Changing a minibinder against an Ammoniphilus GAF domain

The target is a GAF domain-containing protein from Ammoniphilus.

Target sequence: MSMAADIVTLELIAAVHQVTEVDQTTYDHLVHRLQNQVAHFDWVGIYLLDSLNEYDLKASSGDQMPESIARKAILQVPITSSCEEVLGRITVTSKTAIAFDESDYTSLEALAYEIGKKVEQSLKNHQ

Starting binder: NEFKEELAEILEEIKNGAPALIVLEEEGEGKYKVTISFLKNFSEGKEISLELTEAIIKEHFLR

The two are predicted to dock like this:
């Protein structure tokens, strides 16, 4: 059993709550903590949709996107607004095909929800 | 054809942020069997299996 993703994401949710806006330093912190502390999270990326409705990679826990597919599993969850509009996504990869379980999914979904609230608020503040 | 239309719908669901588990199995140089399990309303038997190239996987799942 890896370090439990629900414990790690609770700490990260608290960090997200402490900032007025989720800035680049916060995105970098999130992806690196997830990758470093959850053993089967081999790469973590956080994406936001841009003005052209295309995903823009805001932070990743390693080098740029892997040049070859040495990954066996990918788990994605949406970052959503309070109205369930998609604002972005969190993507996690593992080199092990059977790595992810329901706890991984629900933990990432909870973190993505909290990020979405901050992103939505930031968009309203900068109108 | 119907296969291309089904593929496009699946990839659109992924792009629209559907929570998903995607499992990749290498089948040969540059080709992968891709199994997609959509996780909203987590239901048994709702897996989709596709043969995709590395470029398509990068574009739609890792880009």
């Amino acid at each position: 059993m890896s370090m439990a993703a629900d414990i790690v994401t609770l700490e990260l949710i608290a960090a997200v709550h402490q900032v007025t806006e989720v800035d680049q330093t916060t995105y970098d912190h999130l992806v690196h903590r997830l990758q470093n502390q959850v053993a089967h999270f081999d790469w973590v990326g956080i994406y936001l949709l841009d003005s052209l409705n295309e995903y823009d990679l805001k932070a990743s826990s390693g080098d740029q996107m892997p040049e070859s597919i040495a990954r066996k599993a990918i788990l994605q969850v949406p970052i959503t607004s309070s109205c369930e509009e998609v604002l972005g996504r969190i993507t996690v990869t593992s080199k092990t095909a059977i790595a992810f379980d329901e706890s991984d999914y629900t933990s990432l979904e909870a973190l993505a929800y909290e990020i979405g609230k901050k992103v939505e608020q930031s968009l309203k503040n900068h109108q | 054809n119907e296969f291309k239309e089904e593929l496009a719908e699946i990839l659109e669901e992924i792009k629209n942020g559907a929570p998903a588990l995607i499992v990749l199995e290498e089948e040969g140089e540059g080709k992968y069997k891709v199994t997609i399990s959509f996780l909203k309303n987590f239901s048994e038997g709702k897996e989709i299996s596709l043969e995709l190239t590395e470029a398509i996987i990068k574009e739609h799942f890792l880009r």

All structures and binding outcomes here are predicted by computation, not measured.

Problem: Choose one label for the predicted effect of K15L: beneficial, detrimental, or neutral.

Solution: Detrimental. Lys15, in the binder's first helix, forms a salt bridge with target Glu54. Leucine keeps the backbone hydrogen bond to target Tyr55 and rests against that residue, but this nonpolar contact apparently cannot replace the charge pair.

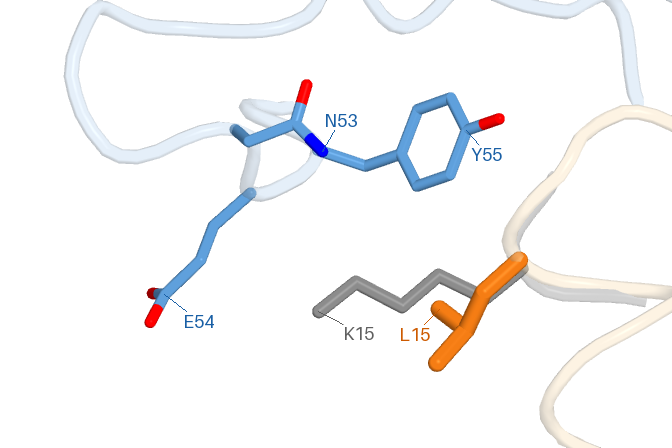
K15L near target Asn53, Glu54 and Tyr55, with the old side chain gray, the new one orange and target residues blue. These views use one predicted model apiece and draw its polar contacts as dashes; some don't hold up in repeat predictions, and the text doesn't count them.

Problem: Should I prioritize V23A+K58I+F61H+R63L when choosing which binders to make?

Solution: No, predicted binding falls sharply. In the incumbent, Lys58 in the second helix and the terminal Arg63 hydrogen-bond to the target backbone at Glu67 and Tyr55, respectively, while binder Val23 and Phe61 only graze the target. Losing those polar side chains may matter, but the candidate cannot be placed reliably, and no single change can be blamed.

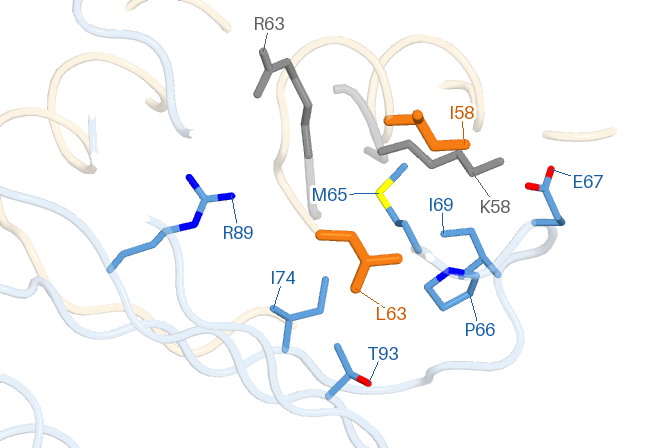
R63L and K58I, overlaid on the earlier pose, near target Met65, Glu67, Ile69 and Arg89.

Problem: Does N41S disrupt the binder's association with the target?

Solution: No, predicted association is promoted, and this candidate becomes the incumbent. Asn41, in the binder's second strand, has no lasting target contact. Serine brushes target Tyr105, and neighboring binder Phe42 gains contact with target Phe100. The smaller residue may help the adjoining loop settle.

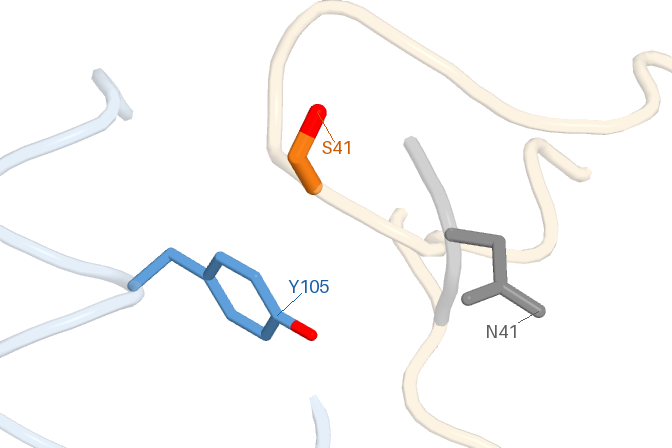
N41S beside target Tyr105, with the old binder overlaid on the new pose.

Problem: Is E2K predicted to be beneficial, detrimental, or neutral?

Solution: Detrimental. Neither residue engages the target from this site early in the binder's first helix, and binder Arg63 even gains a backbone hydrogen bond to target Tyr47, so contacts do not explain the loss. Possibly the helix's amino end prefers a negative charge.

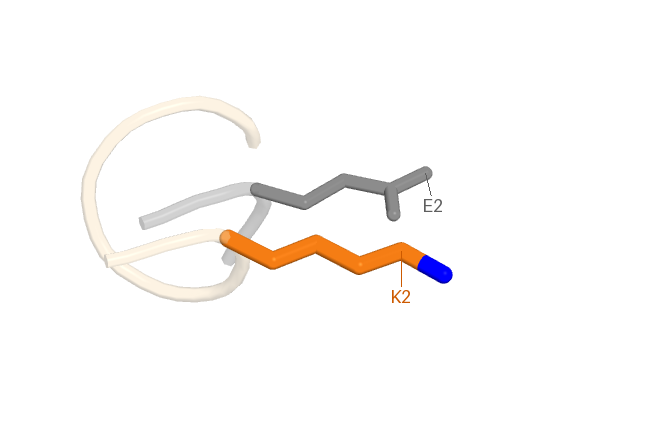
E2K, with no target residue close enough to draw.

Problem: Should I prioritize F42W?

Solution: No particular reason; predicted binding is about unchanged. Either ring, projecting from a binder loop, lies against target Phe100, Asp101, Glu102 and Tyr105. A few contacts shift elsewhere, but tryptophan seems to do the same job. The incumbent keeps Phe42.

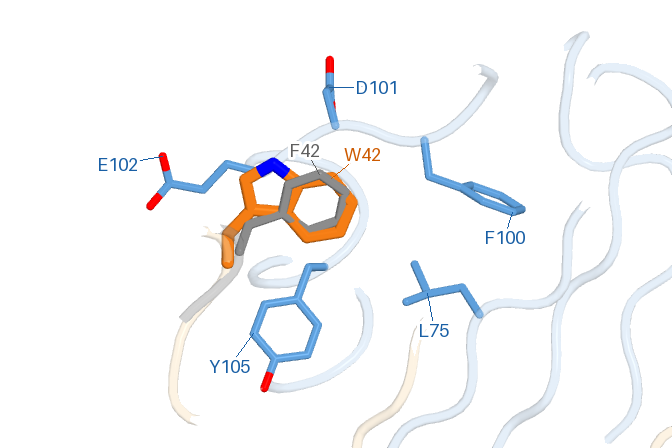
F42W among target Leu75, Phe100, Asp101, Glu102 and Tyr105.

Problem: Does L39M disrupt association with the target?

Solution: Yes, modeled association weakens. Leucine and methionine both reach target Tyr105 from the binder's second strand, so the contacts leave the decline unexplained.

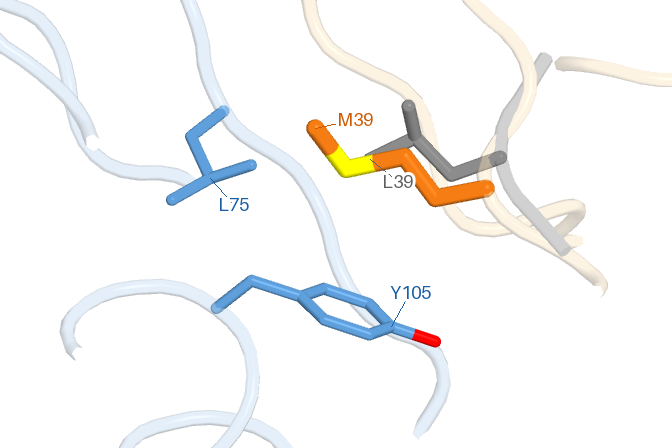
L39M near target Leu75 and Tyr105.

Problem: Choose a predicted label for F42L: beneficial, detrimental, or neutral.

Solution: Detrimental. Leucine loses the loop residue's contacts with target Phe100, Asp101, Glu102 and Tyr105. Farther away, binder Leu24 loses its packing against target Lys72, and binder Glu54 its hydrogen bond to target Ile69. Since tryptophan is tolerated, position 42 probably needs a large aromatic ring to span its patch.

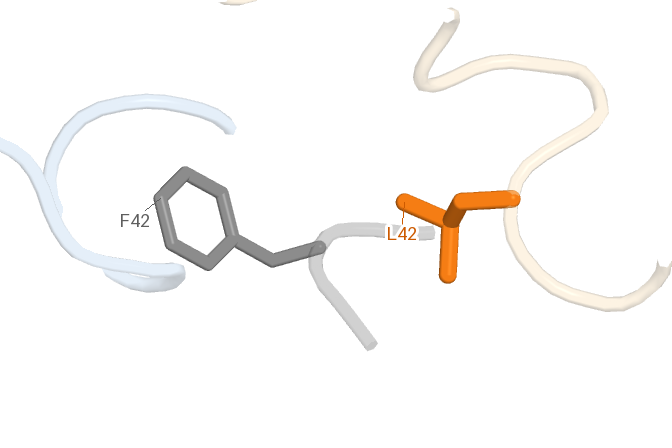
F42L, with the old binder overlaid on the new pose and no target residue in range.

Problem: Does L24K deserve priority among binders to make?

Solution: No, predicted binding falls steeply. Leu24, in the binder's first strand, pairs backbones with target Lys72 and leans against it. Lysine retains the pairing and bonds to the target backbone at Ser68 and Arg71, but brings its positive charge close to that arginine. Repulsion is a plausible cause, along with lost hydrogen bonds to target Glu67, Ile69 and Gln76.

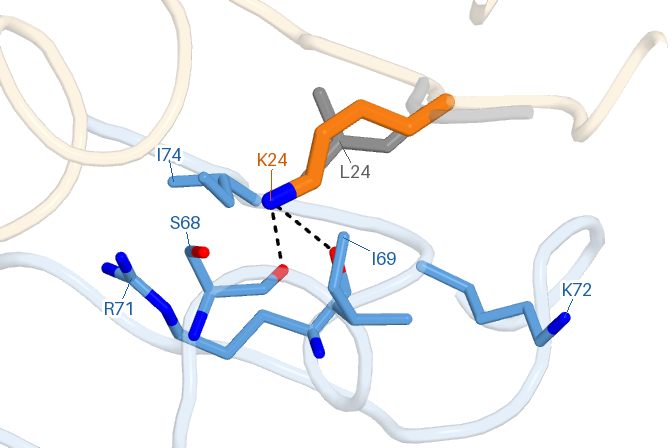
L24K near target Ser68, Arg71 and Lys72.

Problem: Does E54F disrupt the binder's association?

Solution: Yes, association is predicted to suffer. The binder's own Glu54, in its second helix, touches target Ile69 and hydrogen-bonds to its backbone. Phenylalanine meets target Ser68 instead. Binder Ile57 and Lys58 also lose contact with target Ile69, and Lys58 its bond to target Glu67, suggesting that the bulky ring unseats the helix.

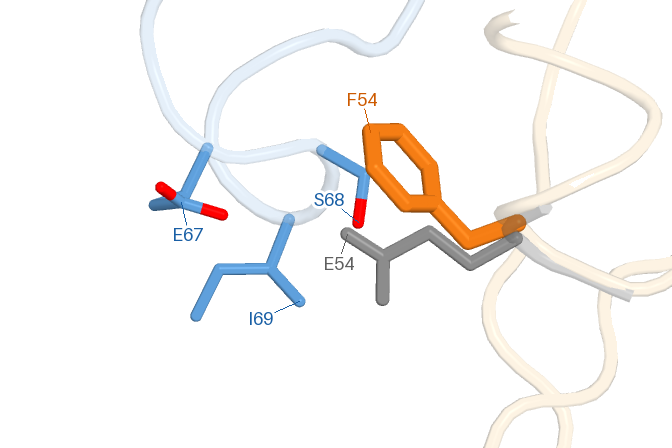
E54F beside target Glu67, Ser68 and Ile69.

Problem: Which predicted label fits A18V+F42W+I57V+R63Q: beneficial, detrimental, or neutral?

Solution: Beneficial, and all four changes enter the incumbent. In the binder's loops, Val18 loses alanine's backbone hydrogen bond to target Gln76, Trp42 covers the same patch as phenylalanine, and Gln63 bonds through its backbone to target Tyr47, which arginine only skimmed. Helical Val57 preserves contact with target Ile69.

Elsewhere, binder Leu21 moves from target Phe100 to Leu75, and binder Leu62 reaches target Ile69, while binder Ile14 and Glu54 lose hydrogen bonds. Better nonpolar packing may outweigh the lost bonds. No change earns individual credit, and F42W alone is neutral.

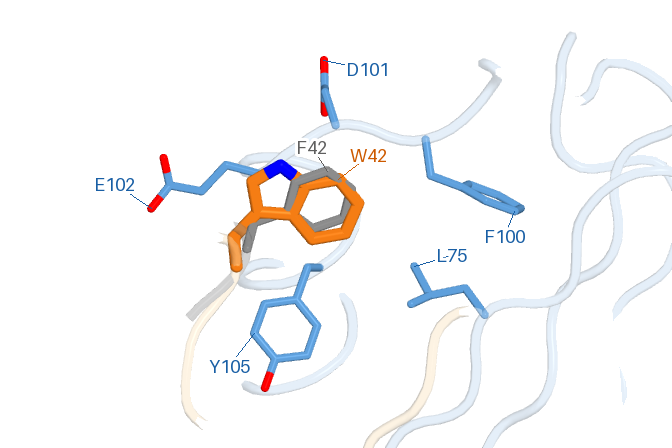
F42W, one of this candidate's changes, with target Leu75, Phe100, Asp101, Glu102 and Tyr105.

Problem: Should I prioritize L39M on this incumbent?

Solution: No particular reason; predicted binding stays about level, and the binder keeps Leu39. Both residues again contact target Tyr105. The earlier penalty apparently depends on the surrounding design, though methionine helps in neither setting.

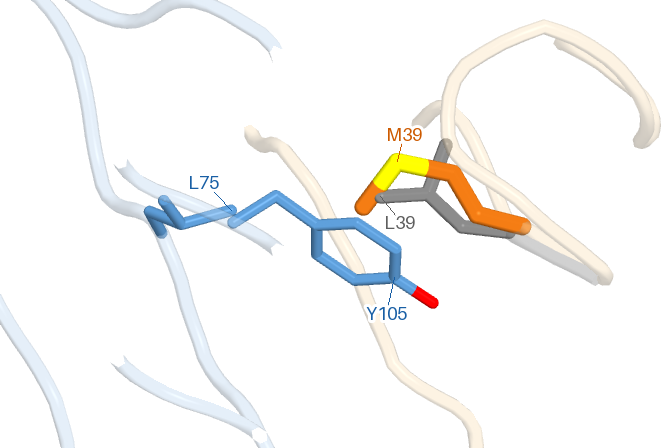
L39M alongside target Leu75 and Tyr105.

Problem: Does A20Q+L21F+L24F+K40Y disrupt association?

Solution: Yes, predicted association is severely disrupted. In the binder's first strand, Gln20 adds a hydrogen bond to target Gln76, Phe21 trades target Leu75 for Phe100, and Phe24 shifts its packing from target Lys72 to Ile74. Backbone pairing survives. Second-strand Tyr40, like lysine, hardly reaches target Tyr105, and binder Leu62 leaves target Ile69. Added bulk may spoil the strand's fit, but the changes' effects cannot be separated.

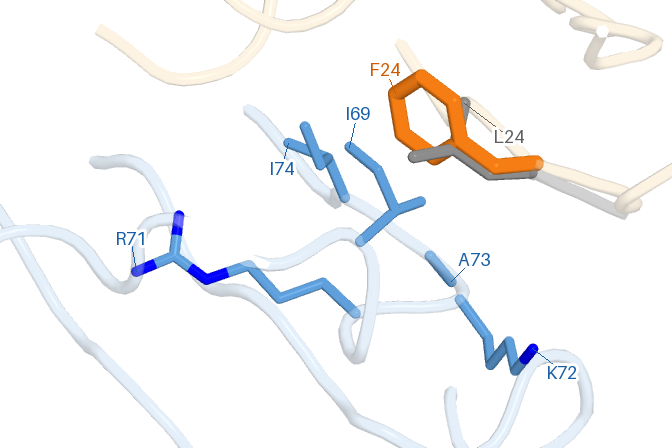
L24F near target Ile69, Arg71, Lys72, Ala73 and Ile74.

Problem: Label the predicted effect of T53S: beneficial, detrimental, or neutral.

Solution: Neutral, so it is not adopted. Neither residue holds a target contact from the binder's third strand, which probably makes the lost methyl group unimportant.

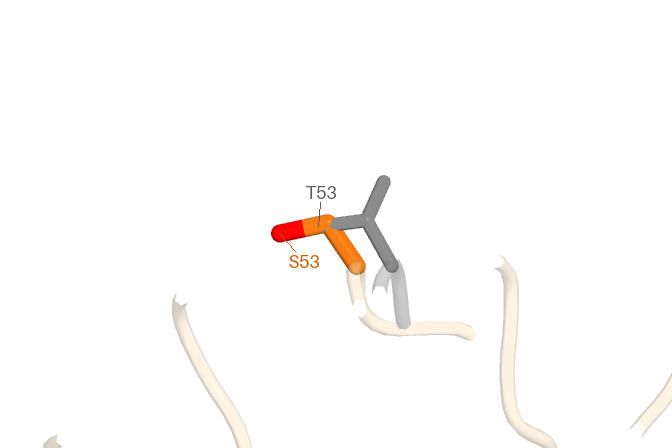
T53S, with no target residue near enough to show.

Problem: Should I move A55E up the list of binders to make?

Solution: No particular reason; expected binding is much the same, and the incumbent stands. This site in the binder's second helix has no persistent target contact before or after, so the added charge presumably sits in water.

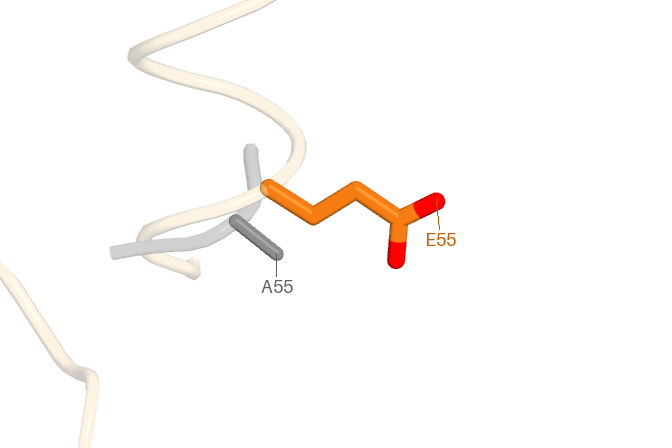
A55E, with no target residue within drawing distance.

Problem: Does S49T disrupt association with the target?

Solution: No, modeled association is essentially unaffected, and the binder keeps Ser49. Neither residue in this third-strand position engages the target. Binder Val57 and Leu62 let go of target Ile69, and Leu62 meets target Arg71, with no evident net cost.

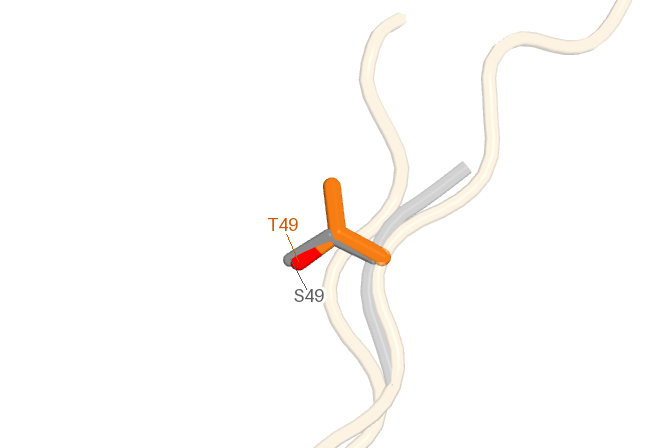
S49T, with no target residue close enough to appear.

Problem: Choose one predicted label for I22Y: beneficial, detrimental, or neutral.

Solution: Strongly detrimental. Ile22, in the binder's first strand, pairs backbones with target Ile74. Tyrosine keeps that bond, adds packing against the same residue and hydrogen-bonds to target Gln76. These gains do not explain the loss; perhaps the large ring strains the fit.

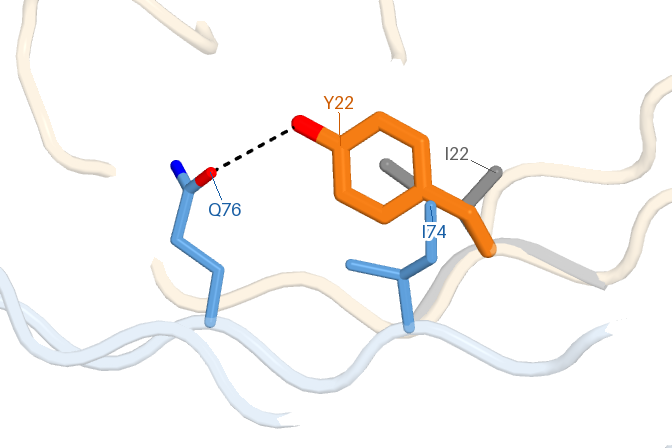
I22Y beside target Ile74 and Gln76.

Problem: Should I prioritize I22T?

Solution: No particular reason; predicted binding is about unchanged, so binder Ile22 stays. Threonine preserves the backbone bond with target Ile74, while binder Lys15 gains packing against target Tyr55. Like isoleucine, threonine is compact and beta-branched, suggesting that shape matters more here than hydrophobicity.

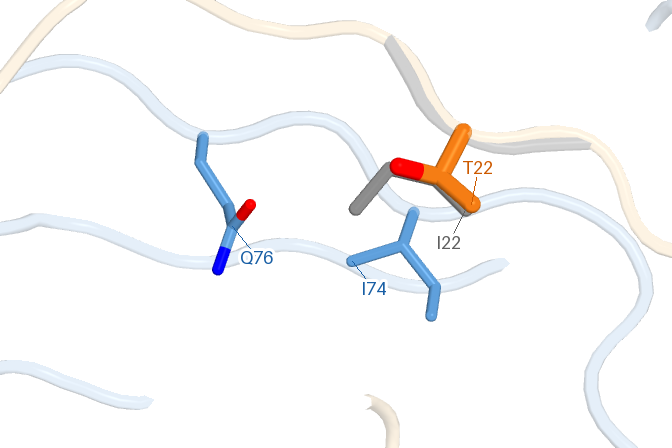
I22T beside target Ile74 and Gln76.

The best design overall carries A18V+N41S+F42W+I57V+R63Q and is predicted to bind far better than the starting binder.

Final sequence: NEFKEELAEILEEIKNGVPALIVLEEEGEGKYKVTISFLKSWSEGKEISLELTEAIVKEHFLQ

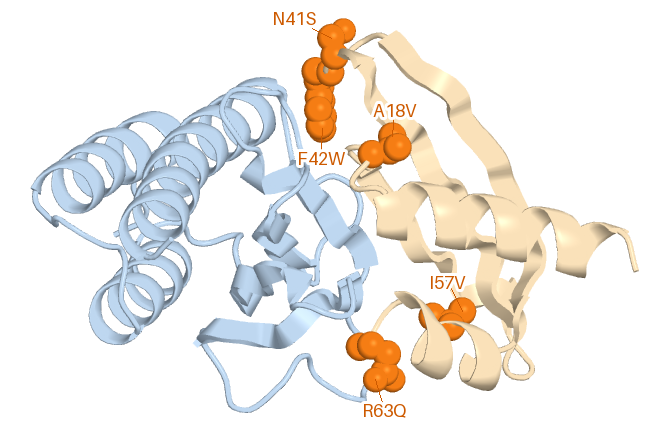
The final complex, with the target pale blue, the binder pale orange and side chains that differ from the start as orange spheres.

The predictions favor a binder strand whose positions 20, 22 and 24 pair with the target backbone at Gln76, Ile74 and Lys72. Along it, they favor isoleucine or threonine at 22 and leucine at 24, with binder Leu21 resting against target Leu75. On one flank, binder position 42 needs a large aromatic residue for the patch around target Phe100 and Tyr105, helped by serine at 41 and accompanied by binder Pro19 and Leu39. On the other, binder Tyr32, Glu54, Val57, Lys58 and Leu62 surround target Ile69. Binder Lys15 supplies a positive partner for target Glu54.

The predictions argue against a positive charge near target Arg71, bulky rings at binder positions 22 and 54, leucine at 15 or 42, lysine at 2, and enlarging several residues of the pairing strand at once.